User: The target is a DUF2384 domain-containing protein from Gammaproteobacteria.

Target sequence: METLKFDFIKVVSGGLITNNSNALEEITVATTGLKASSIFLLSKSLGWEQKLIAKTIGTTTRTLERHVKERKRLGINLSQNALEVARLSSIGISYFGDVKRWNEWLNTAHTQFDGKAPKEFLHTIRGRELIKRIINGLEYGFTA

Starting binder: QPLSVYDIADLLAEAYLKLKKEIRKENGGDDDDDDDDDDNSPALSPVKKIHNYLSQYLIELILQ

Predicted complex (target, then binder):
């Protein structure tokens, strides 16, 4: 992908892995656990409120702040969710061109999301899969 | 032994959370939650600005 401007996998992992890293490298990072501070860096780079990123990965801002204070790494489930959101966002920005347009799309109601905005489905595995599939359809379906 | 960008991000987040708590204490507030996101305290504005700048610098460094 020659147009990838922002690698959110690289941001959330502190540079340990990228969107191009293999699955075993990603599994190792997720098993070790991401730092909660990197979740806040991810949200800042996406222009998201901390509540949104916390809900999206399945936790709360209070829990993330506690991990920062205790210097405790995230467990594997939260880490994997964060990596999935980072990858989805890298795909979104690659298609839409920048963070602003990605966020605008996430906040716009679509028939394919039952008249709701894609943002409302970010916190579920199936919702993220649906978002990814629809972006893939936009890339192929509109350009065909 | 050397600090990574990842370790520096932790230190920045810890410092910001501590300073925010201290400023809220001085203003007589025991906030419950949402004040953190929308705090209009003038005392927090310079701290937020510096935190945002340093966070953005770290992001750019990681992306290099």
């Amino acid at each position: 992908m020659e147009t990838l401007k922002f690698d959110f996998i690289k941001v959330v992992s502190g540079g340990l892995i990228t969107n191009n890293s293999n699955a075993l490298e990603e599994i190792t990072v997720a098993t070790t656990g991401l730092k909660a501070s990197s979740i806040f860096l991810l949200s800042k780079s996406l222009g998201w409120e901390q509540k949104l990123i916390a809900k999206t990965i399945g936790t709360t801002t209070r829990t993330l702040e506690r991990h920062v204070k205790e210097r405790k790494r995230l467990g594997i489930n939260l880490s994997q969710n964060a990596l999935e959101v980072a990858r989805l966002s890298s795909i979104g920005i690659s298609y839409f061109g920048d963070v602003k347009r990605w966020n605008e799309w996430l906040n716009t109601a679509h028939t394919q999301f039952d008249g709701k905005a894609p943002k409302e489905f970010l916190h579920t595995i199936r919702g993220r899969e649906l978002i990814k599939r629809i972006i893939n359809g936009l890339e192929y379906g509109f350009t065909a | 032994q050397p600090l990574s960008v990842y370790d520096i991000a932790d230190l920045l987040a810890e410092a910001y959370l501590k300073l925010k708590k201290e400023i809220r204490k001085e203003n007589g507030g025991d906030d419950d939650d949402d004040d953190d996101d929308d705090d209009n305290s003038p005392a927090l504005s310079p701290v937020k600005k510096i935190h945002n700048y340093l966070s953005q610098y770290l992001i750019e460094l990681i992306l290099q």

All binding outcomes here are predictions drawn from computed models of the target and binder together, not measurements.

What happens with Ala13→Arg and Leu63→Ala in the binder?

Model: The pair is predicted to be very damaging. Ala13, in the binder's first helix, rests against target Val68, and Leu63, in the second, covers target Phe6, Asp7 and Val11. The candidate cannot be placed reliably. Crowding from arginine or lost hydrophobic contact from alanine could each be responsible.

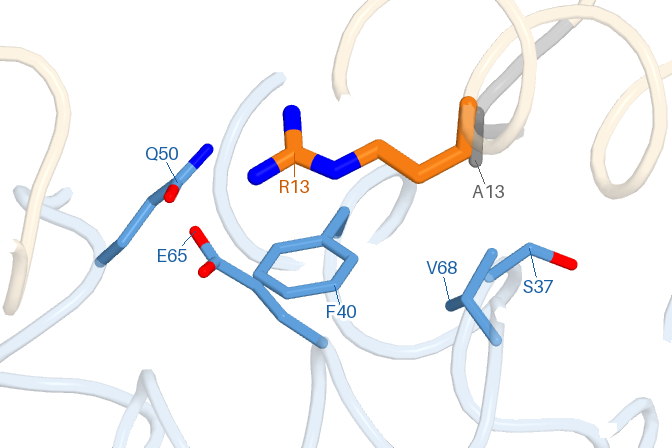
Ala13→Arg near target Ser37, Glu65 and Val68, with the old side chain gray, the new one orange and target residues blue. Each close-up shows one of several predicted models, with close polar atoms joined by dashes; a bond that most other predictions lack is treated as absent in the text.

User: Next are Asn52→Arg, Ile59→Trp, Leu63→Asp and Gln64→Glu.

Model: These are also predicted to do severe damage, leaving no dependable binding geometry. In the parent, still the starting binder, Asn52 hydrogen-bonds to target Lys44, Ile59 nestles among target Val11, Leu41, Lys44 and Ser45, and Gln64 grazes target Lys10. Tryptophan may be too large for that spot, and aspartate brings charge to Leu63's largely nonpolar site.

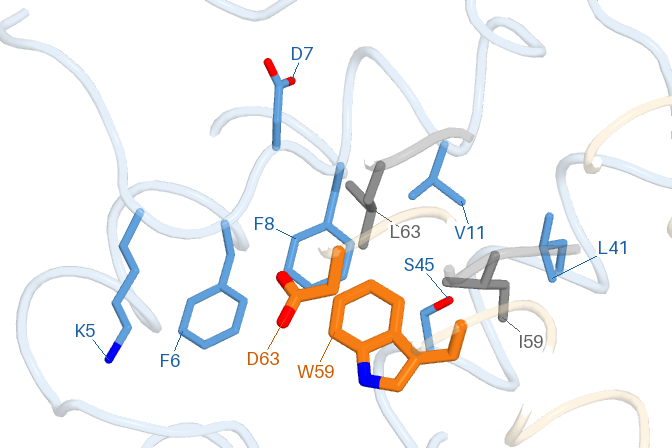
Ile59→Trp and Leu63→Asp with target Phe6, Asp7, Val11, Leu41 and Ser45.

User: What about Ala9→Leu with Asp34→Glu?

Model: Damage is predicted, and the docking becomes uncertain. The parent's Ala9 lies just within reach of target Ser37 and Leu41, while Asp34, in the binder's loop, forms a salt bridge with target Lys51. Glutamate keeps the charge, so leucine's bulk is a suspect, though neither swap is tested alone.

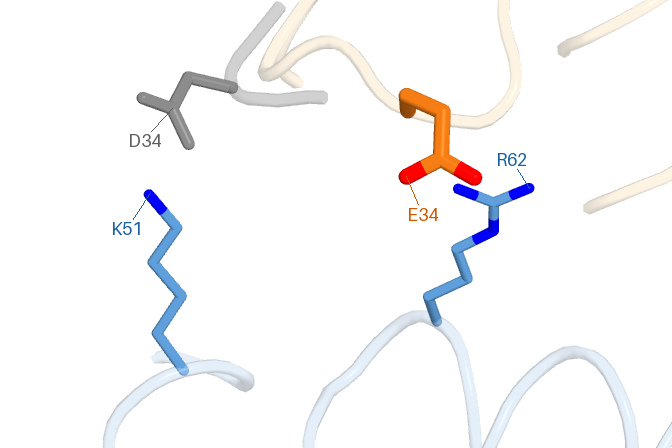
Asp34→Glu near target Lys51 and Arg62, with the candidate overlaid on the parent's pose.

User: And Asp37→Glu with Leu61→Ile?

Model: Both together are predicted to be tolerated, with no real change. Neither the loop position nor the second-helix position makes lasting contact with the target, before or after, and each keeps its chemical character. The parent stays.

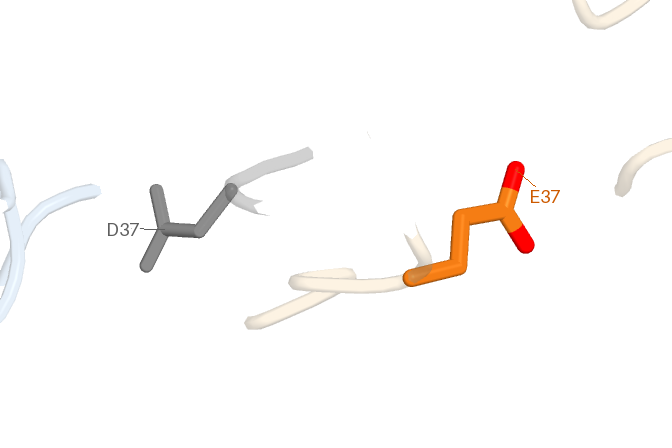
Asp37→Glu, with the parent overlaid on the candidate's pose and no target residue near enough to draw.

User: How do Ala9→Asp, Asp10→Gly, Leu11→His and Ala13→Thr fare?

Model: The prediction is heavy damage, with no trustworthy complex. Glycine removes Asp10's salt bridge to target Lys35 and its side-chain hydrogen bond to target Ser37, and may loosen the helix. Position 9 puts a charge near target Leu41. Leu11 only skims target Arg71, and Ala13 meets target Val68. The blame cannot be divided.

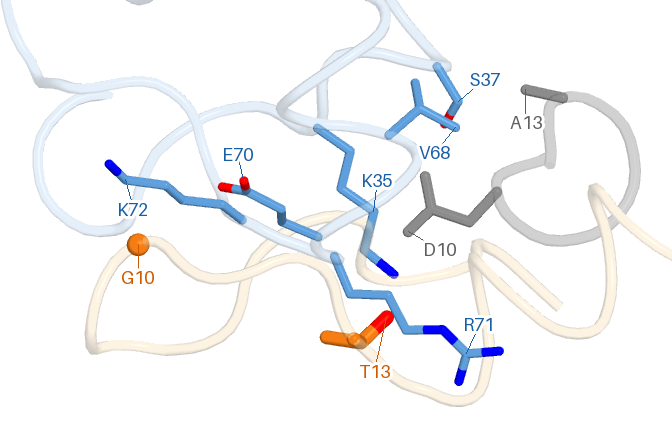
Asp10→Gly and Ala13→Thr overlaid on the parent's pose, near target Lys35, Ser37, Val68 and Arg71.

User: What do Asp7→Asn and Glu14→Ala do?

Model: They are predicted to be tolerated, about level with the parent, which is retained. Asp7's salt bridge to target Lys35 becomes a hydrogen bond. Glu14's bridge to target Arg71 disappears, and alanine only brushes that residue and target Val68. Neither first-helix charge appears essential.

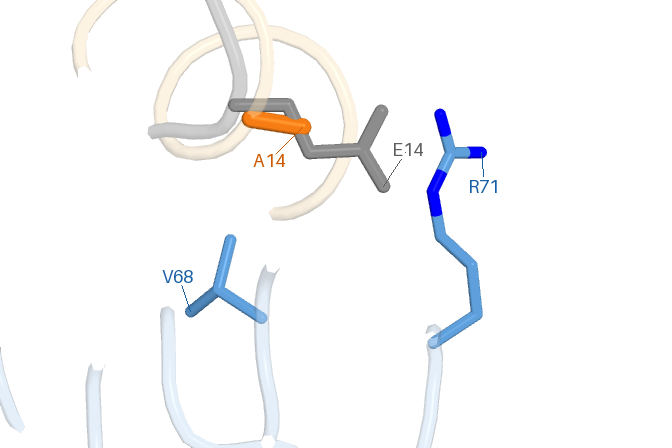
Glu14→Ala beside target Val68 and Arg71.

User: Now take Tyr6→Phe and Lys21→Asp.

Model: This candidate is predicted to be advantageous and becomes the parent. Tyr6 lies against target Ser13, Gly14, Leu16, Lys35 and Ser38 and hydrogen-bonds to the Lys35 backbone. Without the hydroxyl, the ring settles against target Lys10, Val11, Gly14, Gly15 and Leu41. Farther along the helix, Asp21 forms a salt bridge with target Lys69, where lysine had no lasting partner. Either the more hydrophobic seat or the charge match could explain the gain.

The binder also shifts. Its Asp7 loses target Lys35, Ala13 leaves target Val68, the Asp10 backbone releases target Ser37, and Arg24 approaches the similarly charged target Arg62.

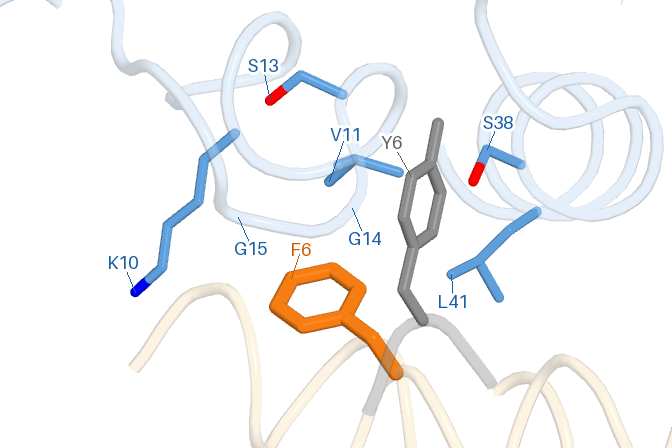
Tyr6→Phe among target Lys10, Val11, Gly14, Gly15 and Leu41.

User: From there, what about Phe6→Ser, Glu14→Tyr, Leu17→Thr and Ile62→Asp?

Model: The set is predicted to be highly damaging, and no clear binding mode emerges. It removes Phe6's ring, Glu14's bridge to target Arg71, Leu17's contact with target Glu65 and Val68, and Ile62's hydrophobic side chain beside target Lys10. Losing nonpolar contact on both helices is a plausible cause.

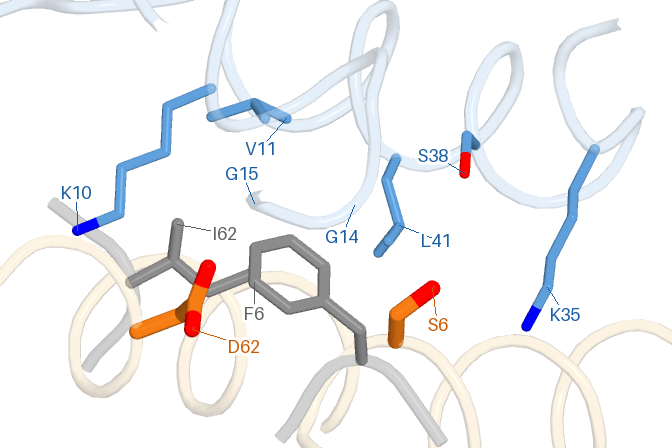
Phe6→Ser and Ile62→Asp near target Lys10, Val11, Gly14 and Leu41.

User: And Ala9→Leu, Glu14→Leu, Asp21→Leu and Ser55→Pro?

Model: Major damage is predicted here, with the binder's placement unresolved. Leucines remove the charges that pair with target Arg71 and Lys69, and add bulk where Ala9 already touches target Leu41. Ser55 sits against target Lys44 within the second helix, which proline could distort because it lacks a backbone hydrogen-bond donor.

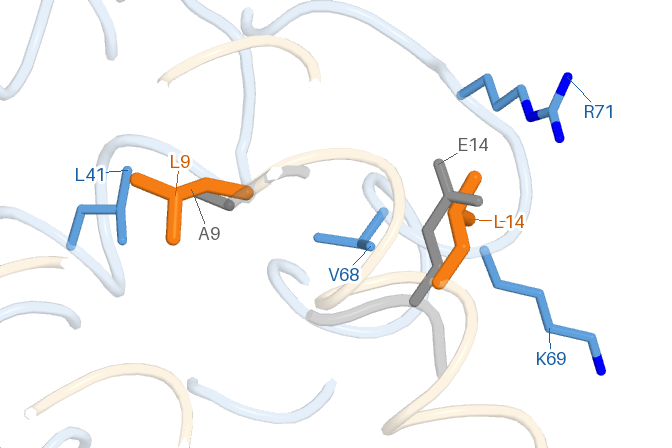
Glu14→Leu and Ala9→Leu with target Leu41, Val68, Lys69 and Arg71.

User: What comes of Glu14→Asp with Arg24→His?

Model: They are predicted to be damaging. The shorter Asp14 still pairs with target Arg71 but no longer lies against it, and His24 ends the like-charge encounter with target Arg62. Meanwhile, binder Phe6 slides from target Lys10, Val11 and Gly15 toward Ser13 and Lys35. That displacement may outweigh the relief from repulsion.

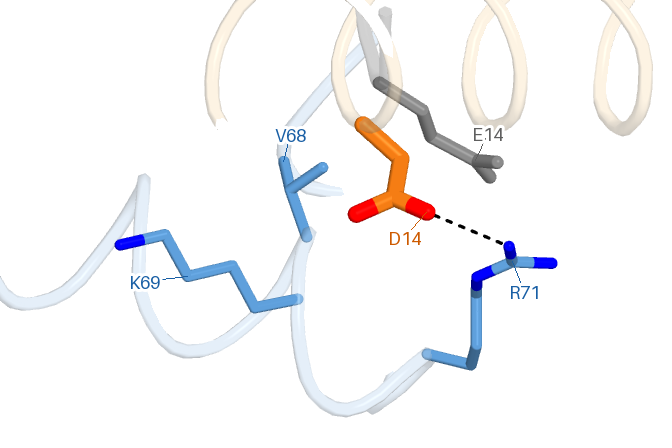
Glu14→Asp near target Val68, Lys69 and Arg71.

User: How about Lys20→Arg and Asp36→Arg?

Model: The combination is predicted to be advantageous, so it is the new parent. Arg20, on the first helix, keeps lysine's salt bridge to target Glu65, while loop position 36 gives up its contact with target Lys51. Elsewhere, binder Leu63 reaches target Lys5, and binder Arg24 moves clear of target Arg62. Arginine's broad charged tip may suit the glutamate, but the contacts do not settle which swap helps.

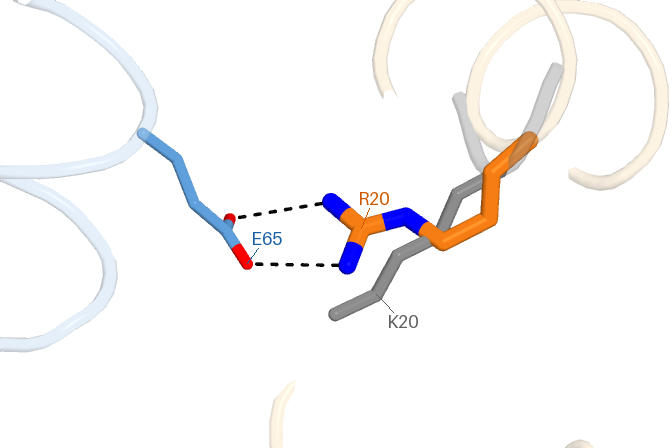
Lys20→Arg with target Glu65.

User: What is the effect of Gln56→Met and Ile59→Val?

Model: A damaging effect is predicted. Met56 leans on target Lys44, which glutamine scarcely reaches, but the smaller Val59 loses Lys44 while keeping target Leu41 and Ser45. Binder Phe6 and Leu63 also lose target Lys10 and Lys5, respectively. Isoleucine may fill this part of the interface better.

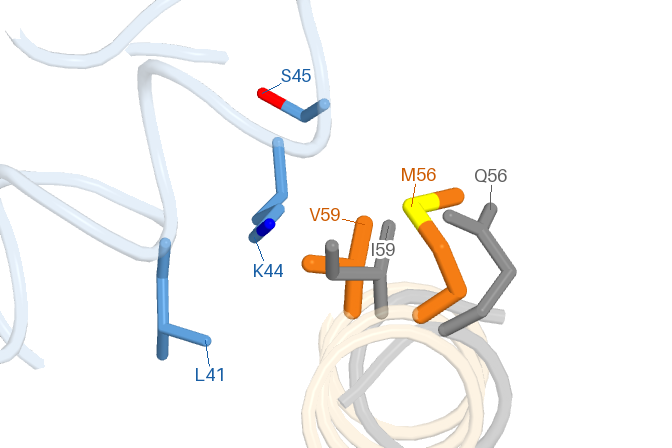
Ile59→Val and Gln56→Met beside target Leu41, Lys44 and Ser45.

User: Consider Phe6→Val, Arg20→Ala, Asp21→Glu and Asp32→Lys.

Model: Together they are predicted to be damaging. Val6 keeps target Gly14 but trades Lys10 and Gly15 for Lys35. Ala20 loses the salt bridge to target Glu65, and Lys32, in the loop, loses the one to target Arg62. Glu21 preserves the pairing with target Lys69. New contacts from binder Ala13, Ile59 and Ile62 apparently do not compensate.

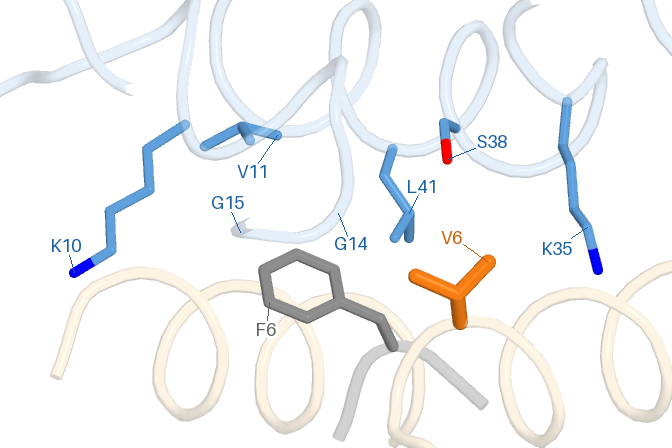
Phe6→Val near target Lys10, Gly14, Gly15 and Lys35.

User: What if the swaps are Glu14→Lys and Asp21→Arg?

Model: The charge reversals are predicted to be damaging. Salt bridges to target Arg71 and Lys69 both give way to like-charge encounters, although Lys14 does touch target Val68. Binder Asp10 also loses target Lys35, and Leu17 loses target Lys69. Repulsion from this basic patch is the likely reason.

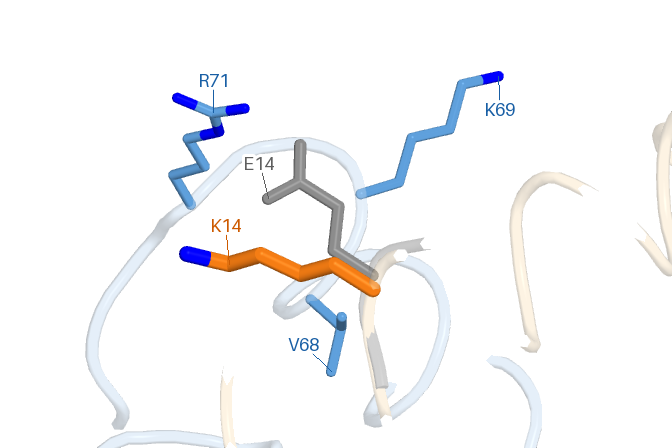
Glu14→Lys with target Val68, Lys69 and Arg71.

User: Next come Phe6→His, Leu17→Asn, Lys18→Arg and Gln56→Ala.

Model: This group is predicted to cause damage. His6 hydrogen-bonds to the backbone of target Gly14 and touches Lys35, but leaves Lys10 and Gly15. Asn17 keeps target Glu65 while losing Val68 and Lys69. Positions 18 and 56 shed only faint contacts. Binder Asp21 and Asp32 lose their salt bridges as well, so the polar replacements may unsettle the wider interface.

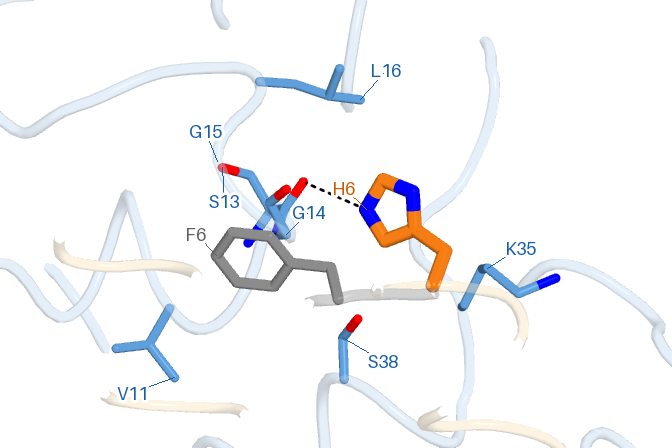
Phe6→His among target Ser13, Gly14, Gly15 and Lys35.

User: And Lys18→Ile with Ile62→Val?

Model: The predicted result is damaging, for reasons the contacts leave unclear. Ile18 loses only a glancing touch on target Lys69. Val62 retains the backbone hydrogen bond and side-chain contact with target Lys10 and adds target Val11. Binder Asp35 gains target Lys51, while Leu63 loses target Lys5.

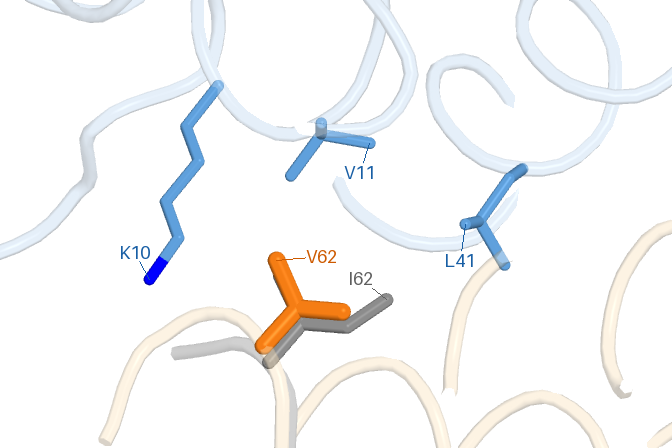
Ile62→Val near target Lys10, Val11 and Leu41.

User: How do Asp10→Glu and Asp34→Arg compare?

Model: They are predicted to be tolerated, with essentially no change, and are not carried forward. Glu10 keeps the salt bridge to target Lys35 and touches target Ser37 without the hydrogen bond. Arg34 still contacts target Arg62, now as a like charge instead of a salt-bridge partner, which suggests that this loop pairing is dispensable.

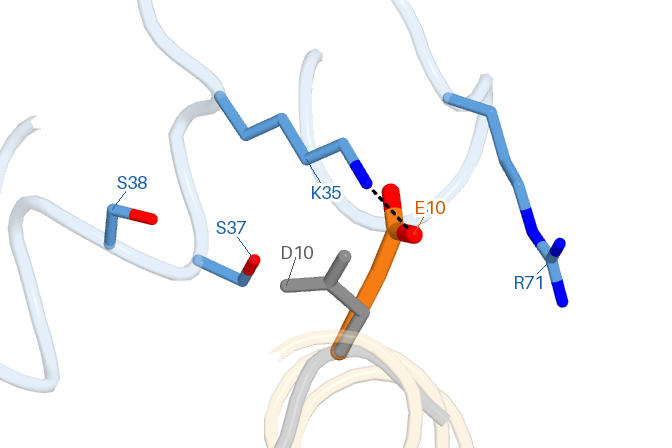
Asp10→Glu with target Lys35, Ser37, Ser38 and Arg71.

User: What about Glu14→Leu and Lys18→Glu?

Model: Damage is the prediction for this pair. Leu14 gives up the bridge to target Arg71 and rests on target Lys69, while Glu18 finds no lasting partner. Binder Asp7 regains target Lys35, but Phe6 loses target Lys10. The lost bridge is an incomplete explanation, since the candidate with Ala14 manages without it.

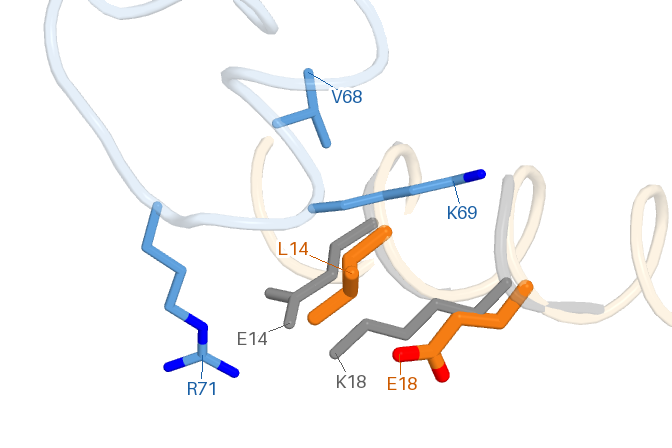
Glu14→Leu and Lys18→Glu near target Val68, Lys69 and Arg71.

User: And Ala13→Thr, Glu14→Leu, Val47→Leu and Ser55→Met?

Model: These swaps are predicted to be advantageous and are kept. Thr13 makes firm contact with target Ser37 and Val68, which alanine only grazes. Leu14 now lies against target Val68 and Arg71, and binder Asp10 takes over the salt bridge to Arg71, sitting closer to target Ser37. Met55 contacts target Lys44, as serine does, and position 47 stays out of contact. Fuller coverage of Val68 may help, but Thr13 and Leu14 each also appear in candidates predicted to be damaging, so neither earns credit alone.

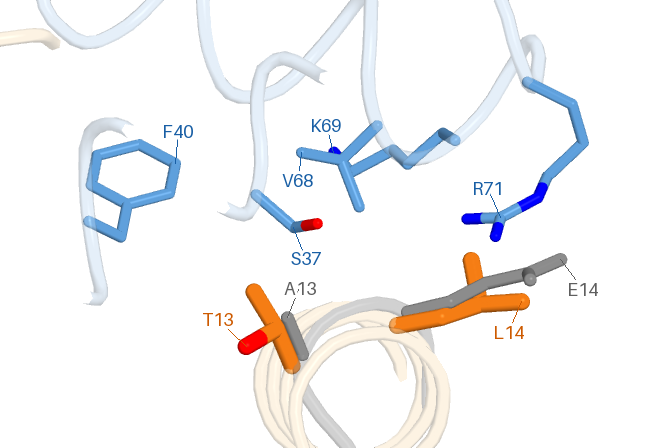
Glu14→Leu and Ala13→Thr with target Ser37, Val68 and Arg71.

User: Which design is best overall?

Model: That last candidate, whose predicted binding is far better than the starting binder's, with a confidently modeled interface. It carries Tyr6→Phe, Ala13→Thr, Glu14→Leu, Lys20→Arg, Lys21→Asp, Asp36→Arg, Val47→Leu and Ser55→Met.

Final binder: QPLSVFDIADLLTLAYLKLRDEIRKENGGDDDDDDRDDDNSPALSPLKKIHNYLMQYLIELILQ

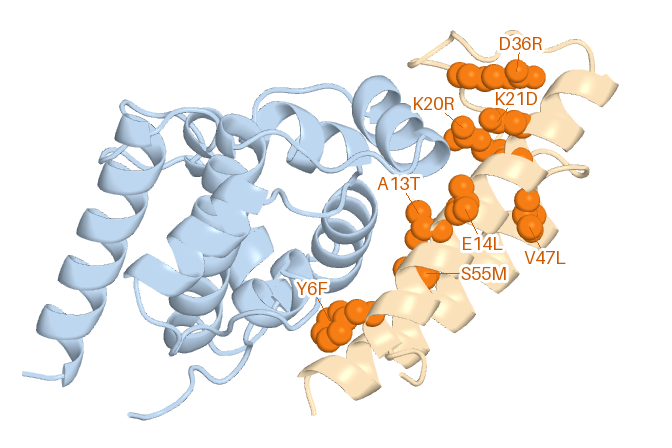
The final complex, with the target pale blue, the binder pale orange and side chains that differ from the start shown as orange spheres.

User: What does this target want from a binder?

Model: The predictions favor nonpolar contact from both helices, bordered by matching charges. On the first helix, that means phenylalanine at 6 against target Val11, Gly14, Gly15 and Leu41, a small residue at 9, and Leu17 over target Val68, joined in the best design by Thr13 and Leu14. On the second, it means Ile59 against target Leu41, Lys44 and Ser45, Ile62 beside target Lys10, and Leu63 at target Val11.

The favored charges are an acid at 10 for target Lys35 and Arg71, arginine at 20 for target Glu65, and an acid at 21 for target Lys69. Loop residue Asp32 pairs with target Arg62, while the charges at binder positions 7, 14 and 34 appear dispensable.

Since the swaps come in groups, the warnings are inferences. The predictions argue against smaller or polar residues at 6, 17, 59, 62 and 63, bulky ones at 9, 13 and 59, positive charges at 14 and 21, and glycine or proline within the contacting helices.